# Side-chain chemistry at a minibinder–hydrolase interface

A site built mostly of loops poses a mixed chemical problem: a binder must accommodate acidic side chains, aromatic rings and exposed backbone while competing with water. Here the site belongs to a gamma-glutamyl-gamma-aminobutyrate hydrolase family protein from an Acidimicrobiia bacterium, and the binder has 65 residues. All structures and changes in binding described are computed, not measured.

Target sequence: MNPVIGITSQRRDVATSYGAQPATTVTLTYSDAVISAGGIPVVLPILDPDAIPTVLSRLDGVVMTGGGDVEPARYNGAGHEAVYGVDPARDACELAIARYVAEHKIPVLAICRGIQVLNVALGGDLVADIPSQIDGGFEHFVTGDGNATRAHQSIDLADGCRLAGLFGTTSLKVNSLHHQAVATPAPGLHPVAWSEDGVVEALEPDDTDWPLLAVQWHPENLVATEPAARTLFGELVAAAGSRVGKL

Starting binder sequence: RPVRYAELTKEEQIAFRRAAKSFIDQRGINPGDITWDDVLVAFASMPAEELDPDAQAVQRMLNAR

Co-folded model of the target and the binder:
């Protein structure tokens, strides 16, 4: 039986023949990556936090997807003029997902916004805007030249971390489409990857029994060309497959 | 000539990036297919009623230069 993987979503207005309609959306890159790794994707709408234990108890793993910024009040942040795309209903839903998966050791691949939501849910905080708040910080929202689907930004991984073992290297190139980052890692999480300007690019759990993969880049856009991207989705599905029938 | 992203002050760049990300997302544009300079041209040339409030504020900022 193939593992069932929940994929978080965002609301957007989409054009239809009778006008723009609000819709539950996620790019096909996430669901295609899960399918290619041998999982069965299920797209999760933004749900009331009270529904999360019911839904997640029926899933074998979760992909937490990219998107807009987490509301600063959620991590006691002062706010920043660069904060954009806040959706309080999405924040409430995904913070509940993050707490549930951490408590129950559910396999997770947290991507971009997903690593940030996870960090906030467990008690950490964020850099609100890298270019304005990190001394020597460069822009991590890298537009043009096909950069959304190209590995172009160097990262270093800590010797001996799980991700370095999975990738077979401590030096990797990734894409980058974010302007916020982990600042204070949450209790129970630690950073294992950094870009050249010192921005945190990955977190790992202190509890080695929790199959968490948490990255700041967008591996779902790199599956066609990068073995490391395929490895991330493969490890999620493998960990989820070990759970099939254990509900 | 159109103002280039690199010519903006740090404060102007912050306001621009916020508006530009929303513009890209609302239109379903792939960020790899558009540069900041392309979005600056769009903000400078589009009718104000086709822009959201953040993009309108950037348009006013660009027109005041």
């Amino acid at each position: 039986m193939n593992p069932v993987i929940g994929i978080t979503s965002q609301r957007r207005d989409v054009a239809t023949s009778y006008g723009a309609q609000p819709a539950t959306t996620v790019t096909l890159t996430y669901s295609d990556a899960v399918i290619s790794a041998g999982g069965i994707p299920v797209v999760l709408p933004i749900l009331d936090p009270d529904a999360i234990p019911t839904v997640l108890s029926r899933l074998d793993g979760v992909v937490m997807t990219g998107g807009g910024d987490v509301e600063p009040a959620r991590y006691n942040g002062a706010g920043h003029e660069a904060v954009y795309g806040v959706d309080p209903a999405r924040d409430a839903c995904e913070l509940a997902i993050a707490r549930y998966v951490a408590e129950h050791k559910i396999p997770v691949l947290a991507i971009c916004r997903g690593i940030q939501v996870l960090n906030v849910a467990l008690g950490g905080d964020l850099v609100a805007d890298i270019p304005s708040q990190i001394d020597g910080g460069f822009e991590h929202f890298v537009t043009g030249d096909g950069n959304a689907t190209r590995a172009h930004q160097s990262i270093d991984l800590a010797d001996g971390c799980r991700l370095a073992g999975l990738f077979g290297t401590t030096s990797l190139k990734v894409n980058s489409l974010h302007h916020q980052a982990v600042a204070t890692p949450a209790p129970g999480l630690h950073p294992v990857a950094w870009s050249e300007d010192g921005v945190v690019e990955a977190l790992e759990p202190d509890d080695t029994d929790w199959p968490l993969l948490a990255v700041q880049w967008h591996p779902e856009n790199l599956v066609a060309t990068e073995p490391a991207a395929r490895t991330l989705f493969g490890e999620l599905v493998a960990a989820a497959g070990s759970r099939v029938g254990k509900l | 000539r159109p103002v280039r992203y690199a010519e903006l002050t740090k404060e102007e760049q912050i306001a621009f990036r916020r508006a530009a990300k929303s513009f890209i997302d609302q239109r379903g544009i792939n960020p790899g297919d558009i540069t900041w300079d392309d979005v600056l041209v769009a903000f400078a040339s589009m009718p104000a009623e086709e822009l959201d409030p953040d993009a309108q504020a950037v348009q006013r900022m660009l027109n005041a230069r």

Each variant derives from the parent sequence, the best design up to that point.

## Y5H, K21M, W36T and D38Q

The predicted effect of Y5H, K21M, W36T and D38Q on binding is positive. Met21 lies against target Tyr84, Phe141 and His179 as lysine did, and an uncharged chain may suit these rings better. Binder positions 5 and 36 lose hydrogen bonds to target Glu139, while Ile24 gains contact with target Phe141, and Arg18 and Asp25 gain hydrogen bonds. No mutation can be credited alone, and all four are carried forward.

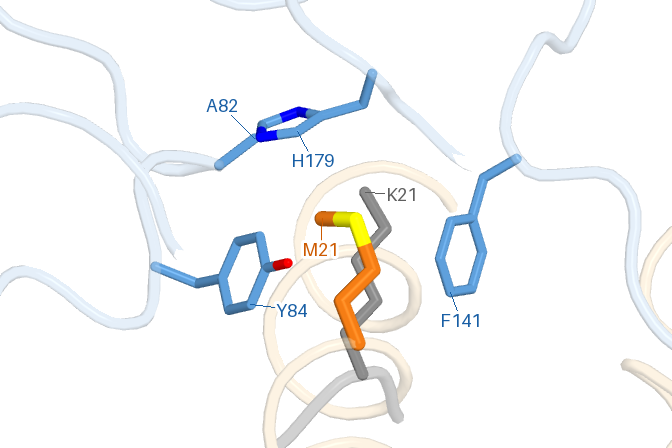
K21M is shown with the old side chain in gray, the new in orange, and target Tyr84, Phe141 and His179 in blue. These views use one predicted model apiece and draw its polar contacts as dashes; the discussion ignores those that don't recur across predictions.

## A6D, M21H, N30D and V39I

The A6D/M21H/N30D/V39I variant's predicted affinity falls sharply. His21 meets the same target rings as methionine, and the other positions make little or no contact, so the contacts leave the loss unexplained.

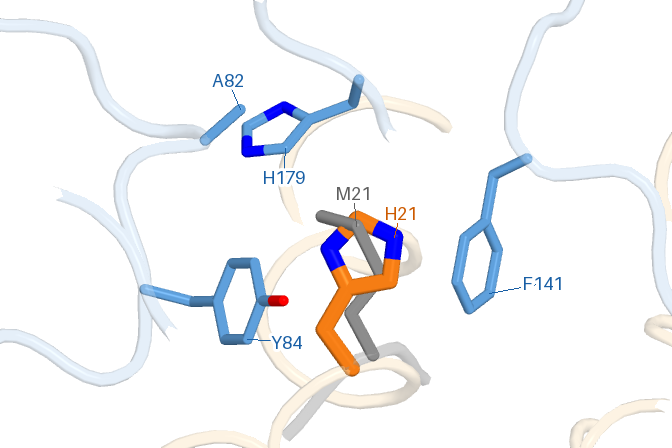
M21H is shown with target Tyr84, Phe141 and His179.

## H5Y, M21Y and T36Y

Modeling suggests that, upon H5Y, M21Y and T36Y, the binder gains affinity. Tyr21 sets a ring among the target rings that methionine touched. Whereas Thr36 only grazed target Thr143, Tyr36 hydrogen-bonds to target Glu139 and rests against Phe141. Binder Tyr5 makes little contact, so the other two tyrosines are likelier contributors. This variant becomes the parent sequence.

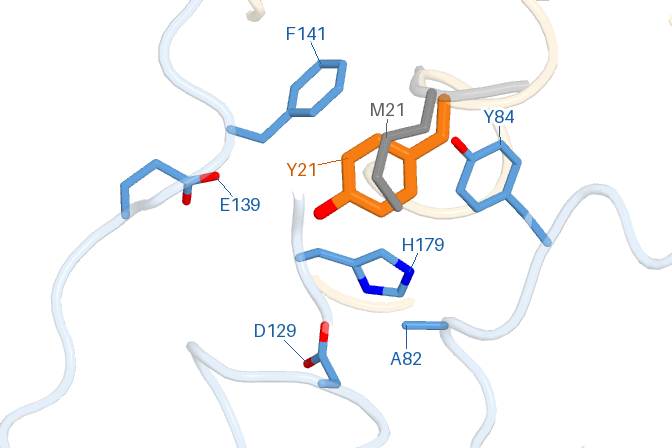
M21Y is shown among target Tyr84, Glu139, Phe141 and His179.

## R17W and P31H

Engineered into the parent sequence, R17W and P31H greatly loosen predicted binding, and the binder cannot be placed reliably. In the parent, Arg17 forms a salt bridge with target Asp129, which tryptophan cannot replace, and Pro31 rests on target Leu177. Either mutation could be responsible.

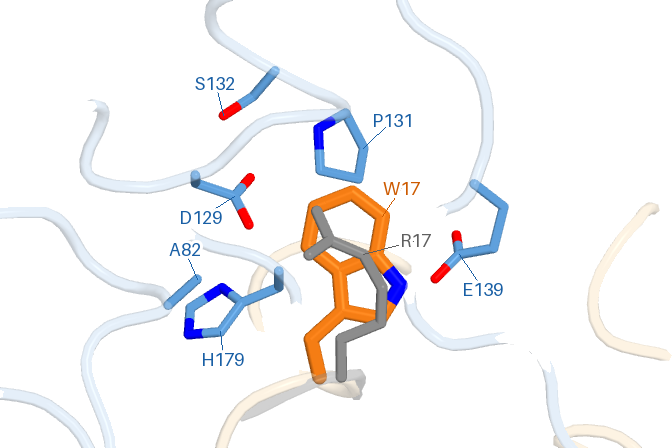
R17W is laid onto the parent's pose near target Asp129 and Pro131.

## Y21F and N30Y

The computed effect of Y21F with N30Y is strongly negative. Phe21 keeps tyrosine's aromatic neighbors, while position 30, formerly peripheral, reaches target Thr27 and Asn221. Binder Pro31 loses its backbone hydrogen bond to target Gly144, and binder Ile24 and Asp25 also lose contacts, suggesting that the new interactions come at the expense of the existing fit.

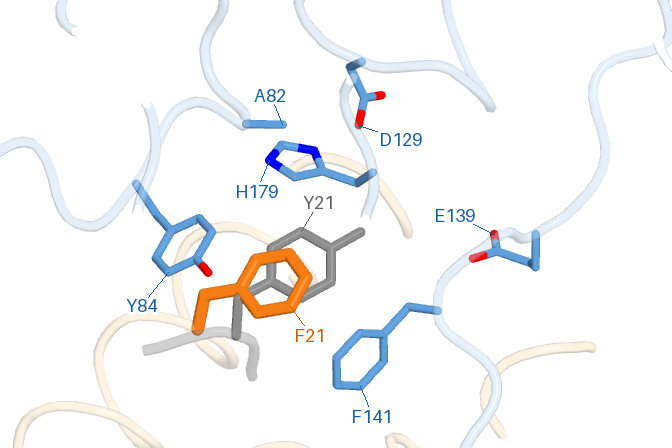
Y21F is shown with target Tyr84, Phe141 and His179.

## Y5H and Y36K

The Y5H/Y36K variant's modeled affinity drops steeply. Lys36 forms a salt bridge with target Glu139 but gives up tyrosine's packing against that residue and Phe141, while position 5 loses only a marginal contact. Charge pairing appears a poor substitute for the ring.

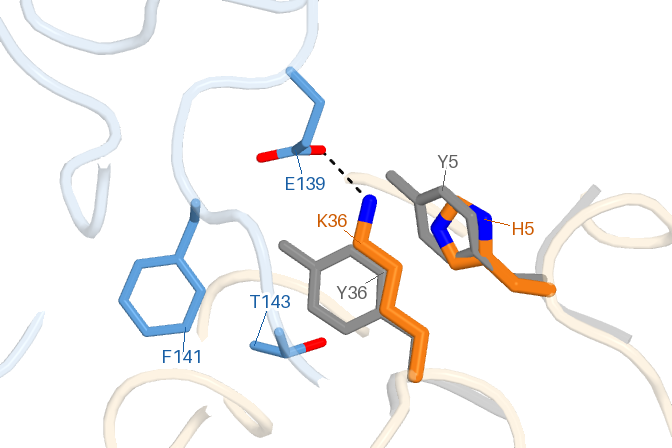
Y36K and Y5H are shown with target Glu139, Phe141 and Thr143.

## R17E, R18Y and N30E

Modeling suggests that R17E, R18Y and N30E cost the binder much of its affinity, leaving no dependable complex. Glu17 puts a negative charge where arginine paired with target Asp129, so repulsion is plausible. Replacing binder Arg18, which lay against target Ala82, may add to the loss.

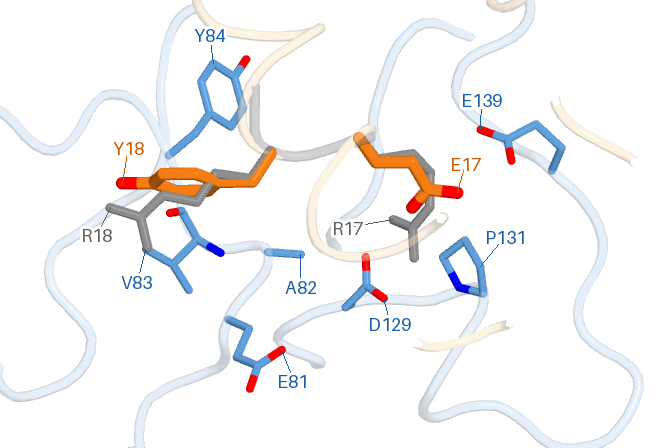
R17E and R18Y are laid onto the parent's pose near target Ala82 and Asp129.

## S22P and D33T

Introduced into the parent sequence, S22P and D33T markedly weaken predicted binding. Pro22 meets target Tyr84 more fully than serine did, and position 33 stays marginal, but binder Ile24 loses target Phe141. Proline lacks an amide hydrogen and may distort the first helix.

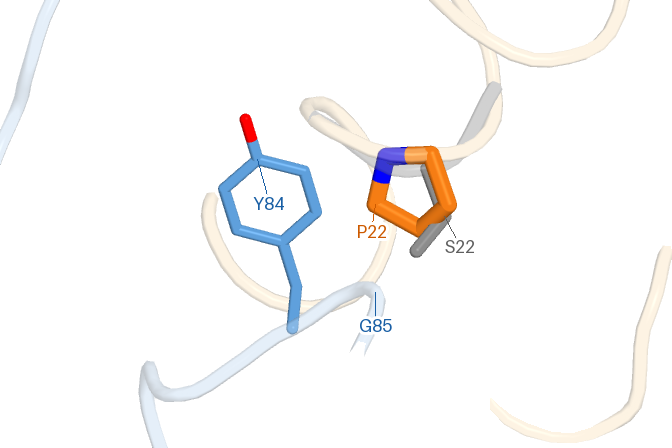
S22P is shown beside target Tyr84 and Gly85.

## D25Q, N30M, G32V and T35H

The predicted effect of D25Q, N30M, G32V and T35H is strongly negative, and the binding geometry becomes uncertain. In the parent, Asp25 bonds to target Gln10 and Arg12, and Gly32 to the backbone of target Asp145 and Gly146. Glutamine removes the charge that pairs with Arg12, and valine may resist a loop conformation open to glycine.

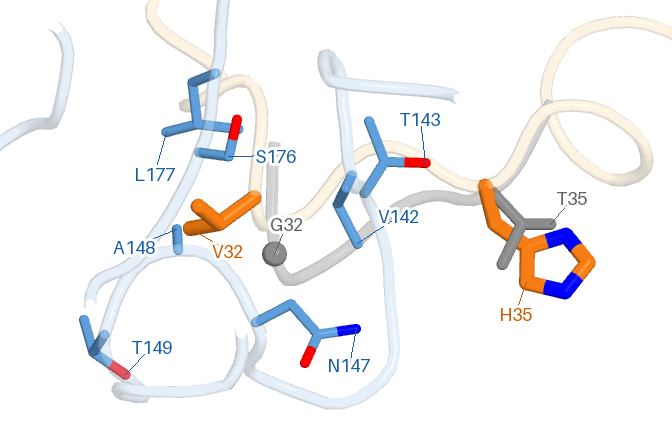
G32V and T35H are laid onto the parent's pose near target Thr143, Asn147 and Ala148.

## I14T, Y21Q, P31L and Y36N

The I14T/Y21Q/P31L/Y36N variant's computed affinity decreases greatly, with no trustworthy placement. All four parent residues pack against the target, including Ile14 at target His80, Glu81, Ala82 and Ser132. Lost nonpolar and aromatic surface is a likely cause, though it cannot be apportioned.

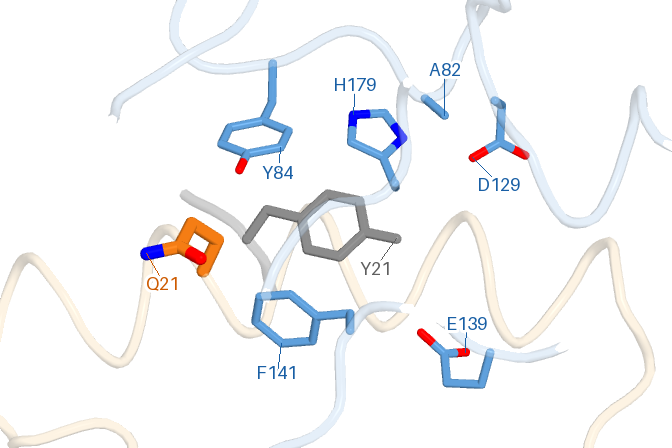
Y21Q is shown with target Tyr84, Phe141 and His179.

## R18N and Y21F

Modeling suggests that, upon R18N and Y21F, the binder loses much of its affinity and has no well-defined position. Asparagine may be too short to preserve arginine's contact with target Ala82. However, both Phe21 variants fare badly, so the tyrosine hydroxyl may also matter.

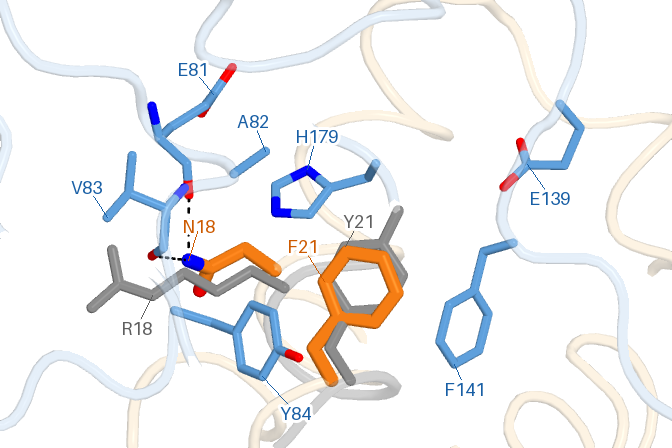
Y21F and R18N are shown with target Ala82, Tyr84 and Phe141.

## I14F, Q26E and Y36K

Built into the parent sequence, I14F, Q26E and Y36K loosen predicted binding severely. Phe14 keeps target His80 and Glu81 but loses Ala82 and Ser132, suggesting a poorer fit than isoleucine. Lys36 trades ring packing against target Phe141 for a hydrogen bond to its backbone, and Glu26 makes no lasting contact.

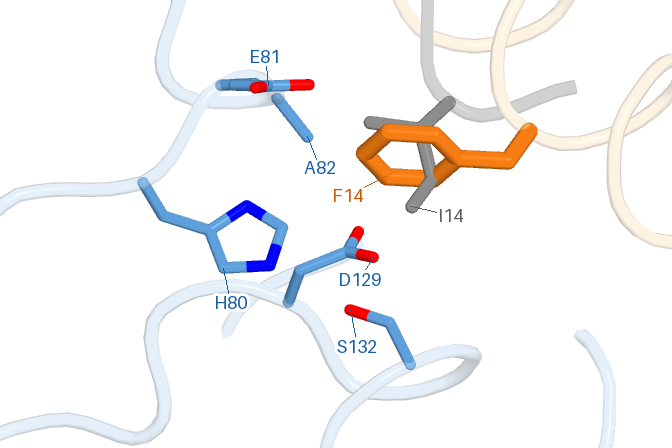
I14F is shown with target His80, Glu81, Ala82 and Ser132.

## Y21H and N30D

The modeled effect of Y21H with N30D is negative. Both positions keep their neighbors, but binder Tyr36 loses its hold on target Glu139, which binder Tyr5 takes up. The smaller ring at position 21 may subtly change how the binder sits.

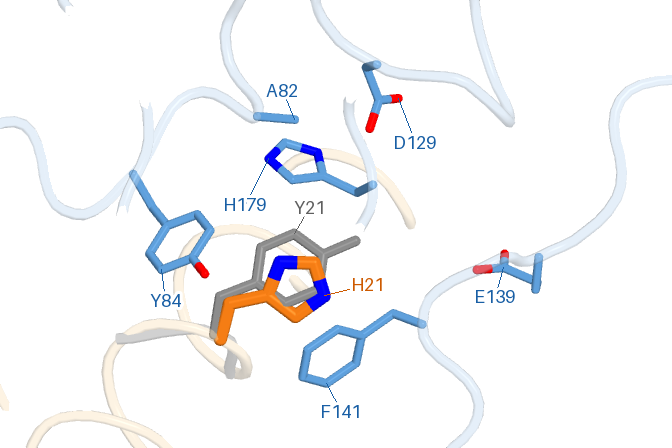
Y21H is shown with target Tyr84, Glu139, Phe141 and His179.

## I14L, R17K, I24V and T35S

The I14L/R17K/I24V/T35S variant's predicted affinity falls far below the parent's. Leu14 retains only target Glu81, Lys17 pairs with target Glu139 instead of Asp129, and Val24 scarcely reaches target Phe141. Position 35 remains peripheral. These mutations preserve chemical class, so shape and reach appear to matter too.

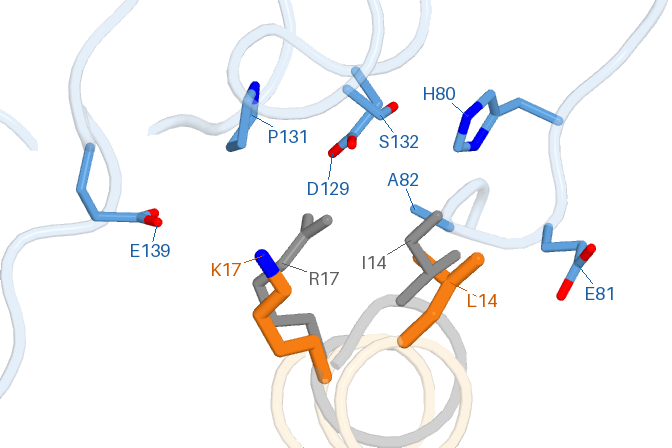
I14L and R17K are shown with target Glu81, Asp129 and Glu139.

## R18F, I24K and Y36N

Modeling suggests a large loss of affinity upon R18F, I24K and Y36N, with no reliable bound arrangement. Binder Ile24 and Tyr36 both cover target Phe141 in the parent, a role for which lysine and asparagine seem ill suited. Phe18 also removes a positive charge near target Glu81.

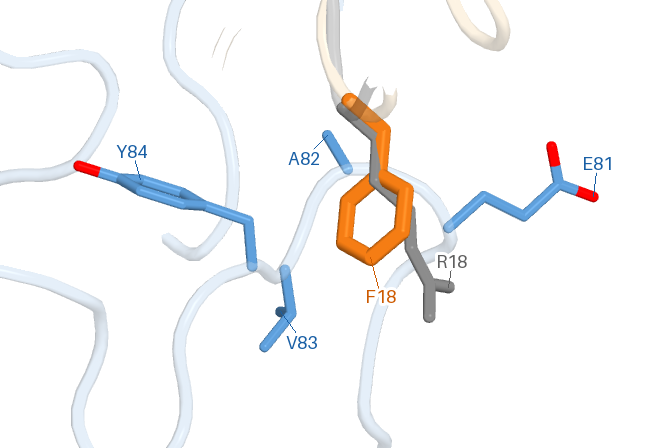
R18F is laid onto the parent's pose near target Glu81, Ala82 and Val83.

## N30D and A42I

Engineered into the parent sequence, N30D and A42I tighten predicted binding. Asp30 only brushes target Ala148, as asparagine did, and position 42 has no steady target contact before or after. The contacts do not explain the gain, although an effect on the binder's own fold is possible. Both mutations are carried forward.

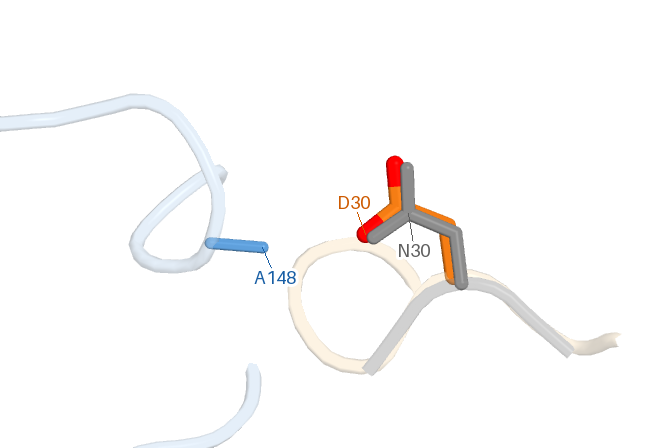
N30D is shown beside target Ala148.

## A6D, Y21H, S22G and Q38E

The computed effect of A6D, Y21H, S22G and Q38E is strongly negative. Contacts at these positions are unchanged, but binder Tyr36 loses its hydrogen bond to target Glu139, as in the earlier Y21H variant. Glycine may also destabilize the first helix.

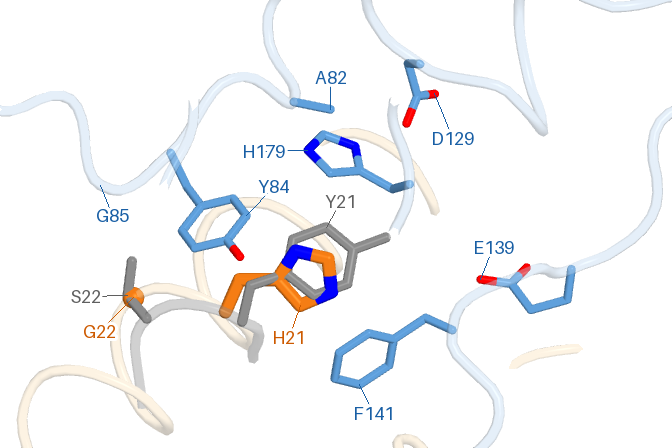
Y21H and S22G are shown with target Tyr84, Glu139 and Phe141.

## I14V, R17M and I34N

The I14V/R17M/I34N variant's predicted affinity decreases sharply, and its position on the target is unresolved. Met17 cannot form arginine's salt bridge with target Asp129, and Val14 offers less packing surface. Asn34 might unsettle the binder loop, where isoleucine's backbone bonded to target Gly144.

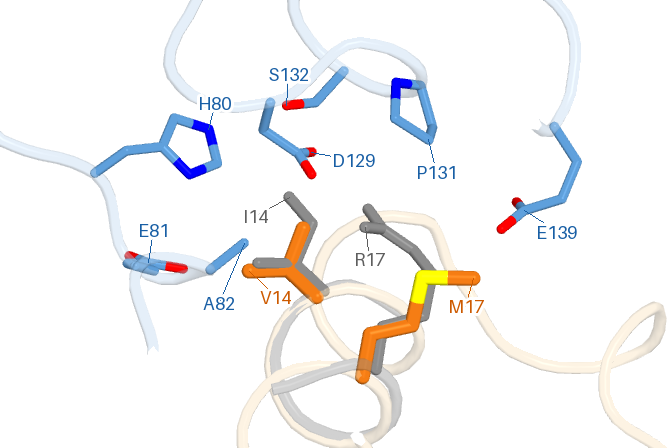
I14V and R17M are laid onto the parent's pose near target His80, Asp129 and Ser132.

## What the predictions favor

The best design overall is the N30D/A42I variant, predicted to bind far better than the starting design. It differs from that design by K21Y, N30D, W36Y, D38Q and A42I.

Final binder sequence: RPVRYAELTKEEQIAFRRAAYSFIDQRGIDPGDITYDQVLVIFASMPAEELDPDAQAVQRMLNAR

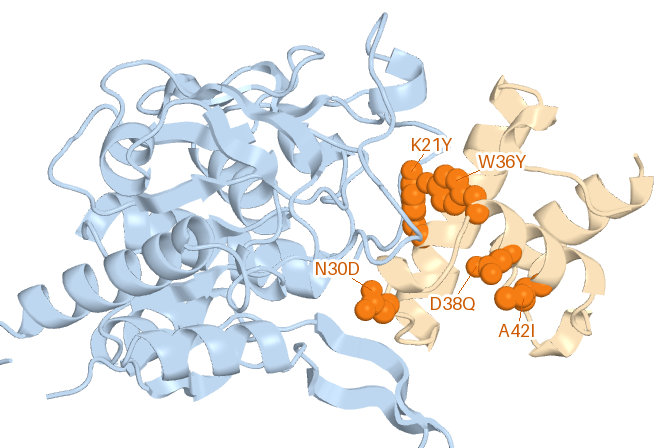
The final complex shows the target in pale blue, the binder in pale orange, and side chains that differ from the start as orange spheres.

Because mutations come in groups, preferences at single positions are inferences. On the binder's first helix, the predictions favor branched, nonpolar Ile14 against target His80 to Ala82 and Ser132, and long, cationic Arg17 at target Asp129. They also favor Arg18, which bonds to the backbone of target Glu81 and Val83, and Asp25 beside target Gln10 and Arg12.

Around target Phe141, they favor aromatic or nonpolar binder side chains: Tyr21, Ile24 and Tyr36, the last also hydrogen-bonding to target Glu139. In the binder's loop, Pro31, Gly32 and Ile34 present backbone groups to target Gly144 to Gly146.

The predictions disfavor variants that replace binder Arg17, even with lysine, reshape Ile14, substitute histidine or phenylalanine for Tyr21, or remove the ring from position 36. They likewise disfavor those that place proline or glycine at helical position 22 or alter the loop residues that pair with the target's backbone.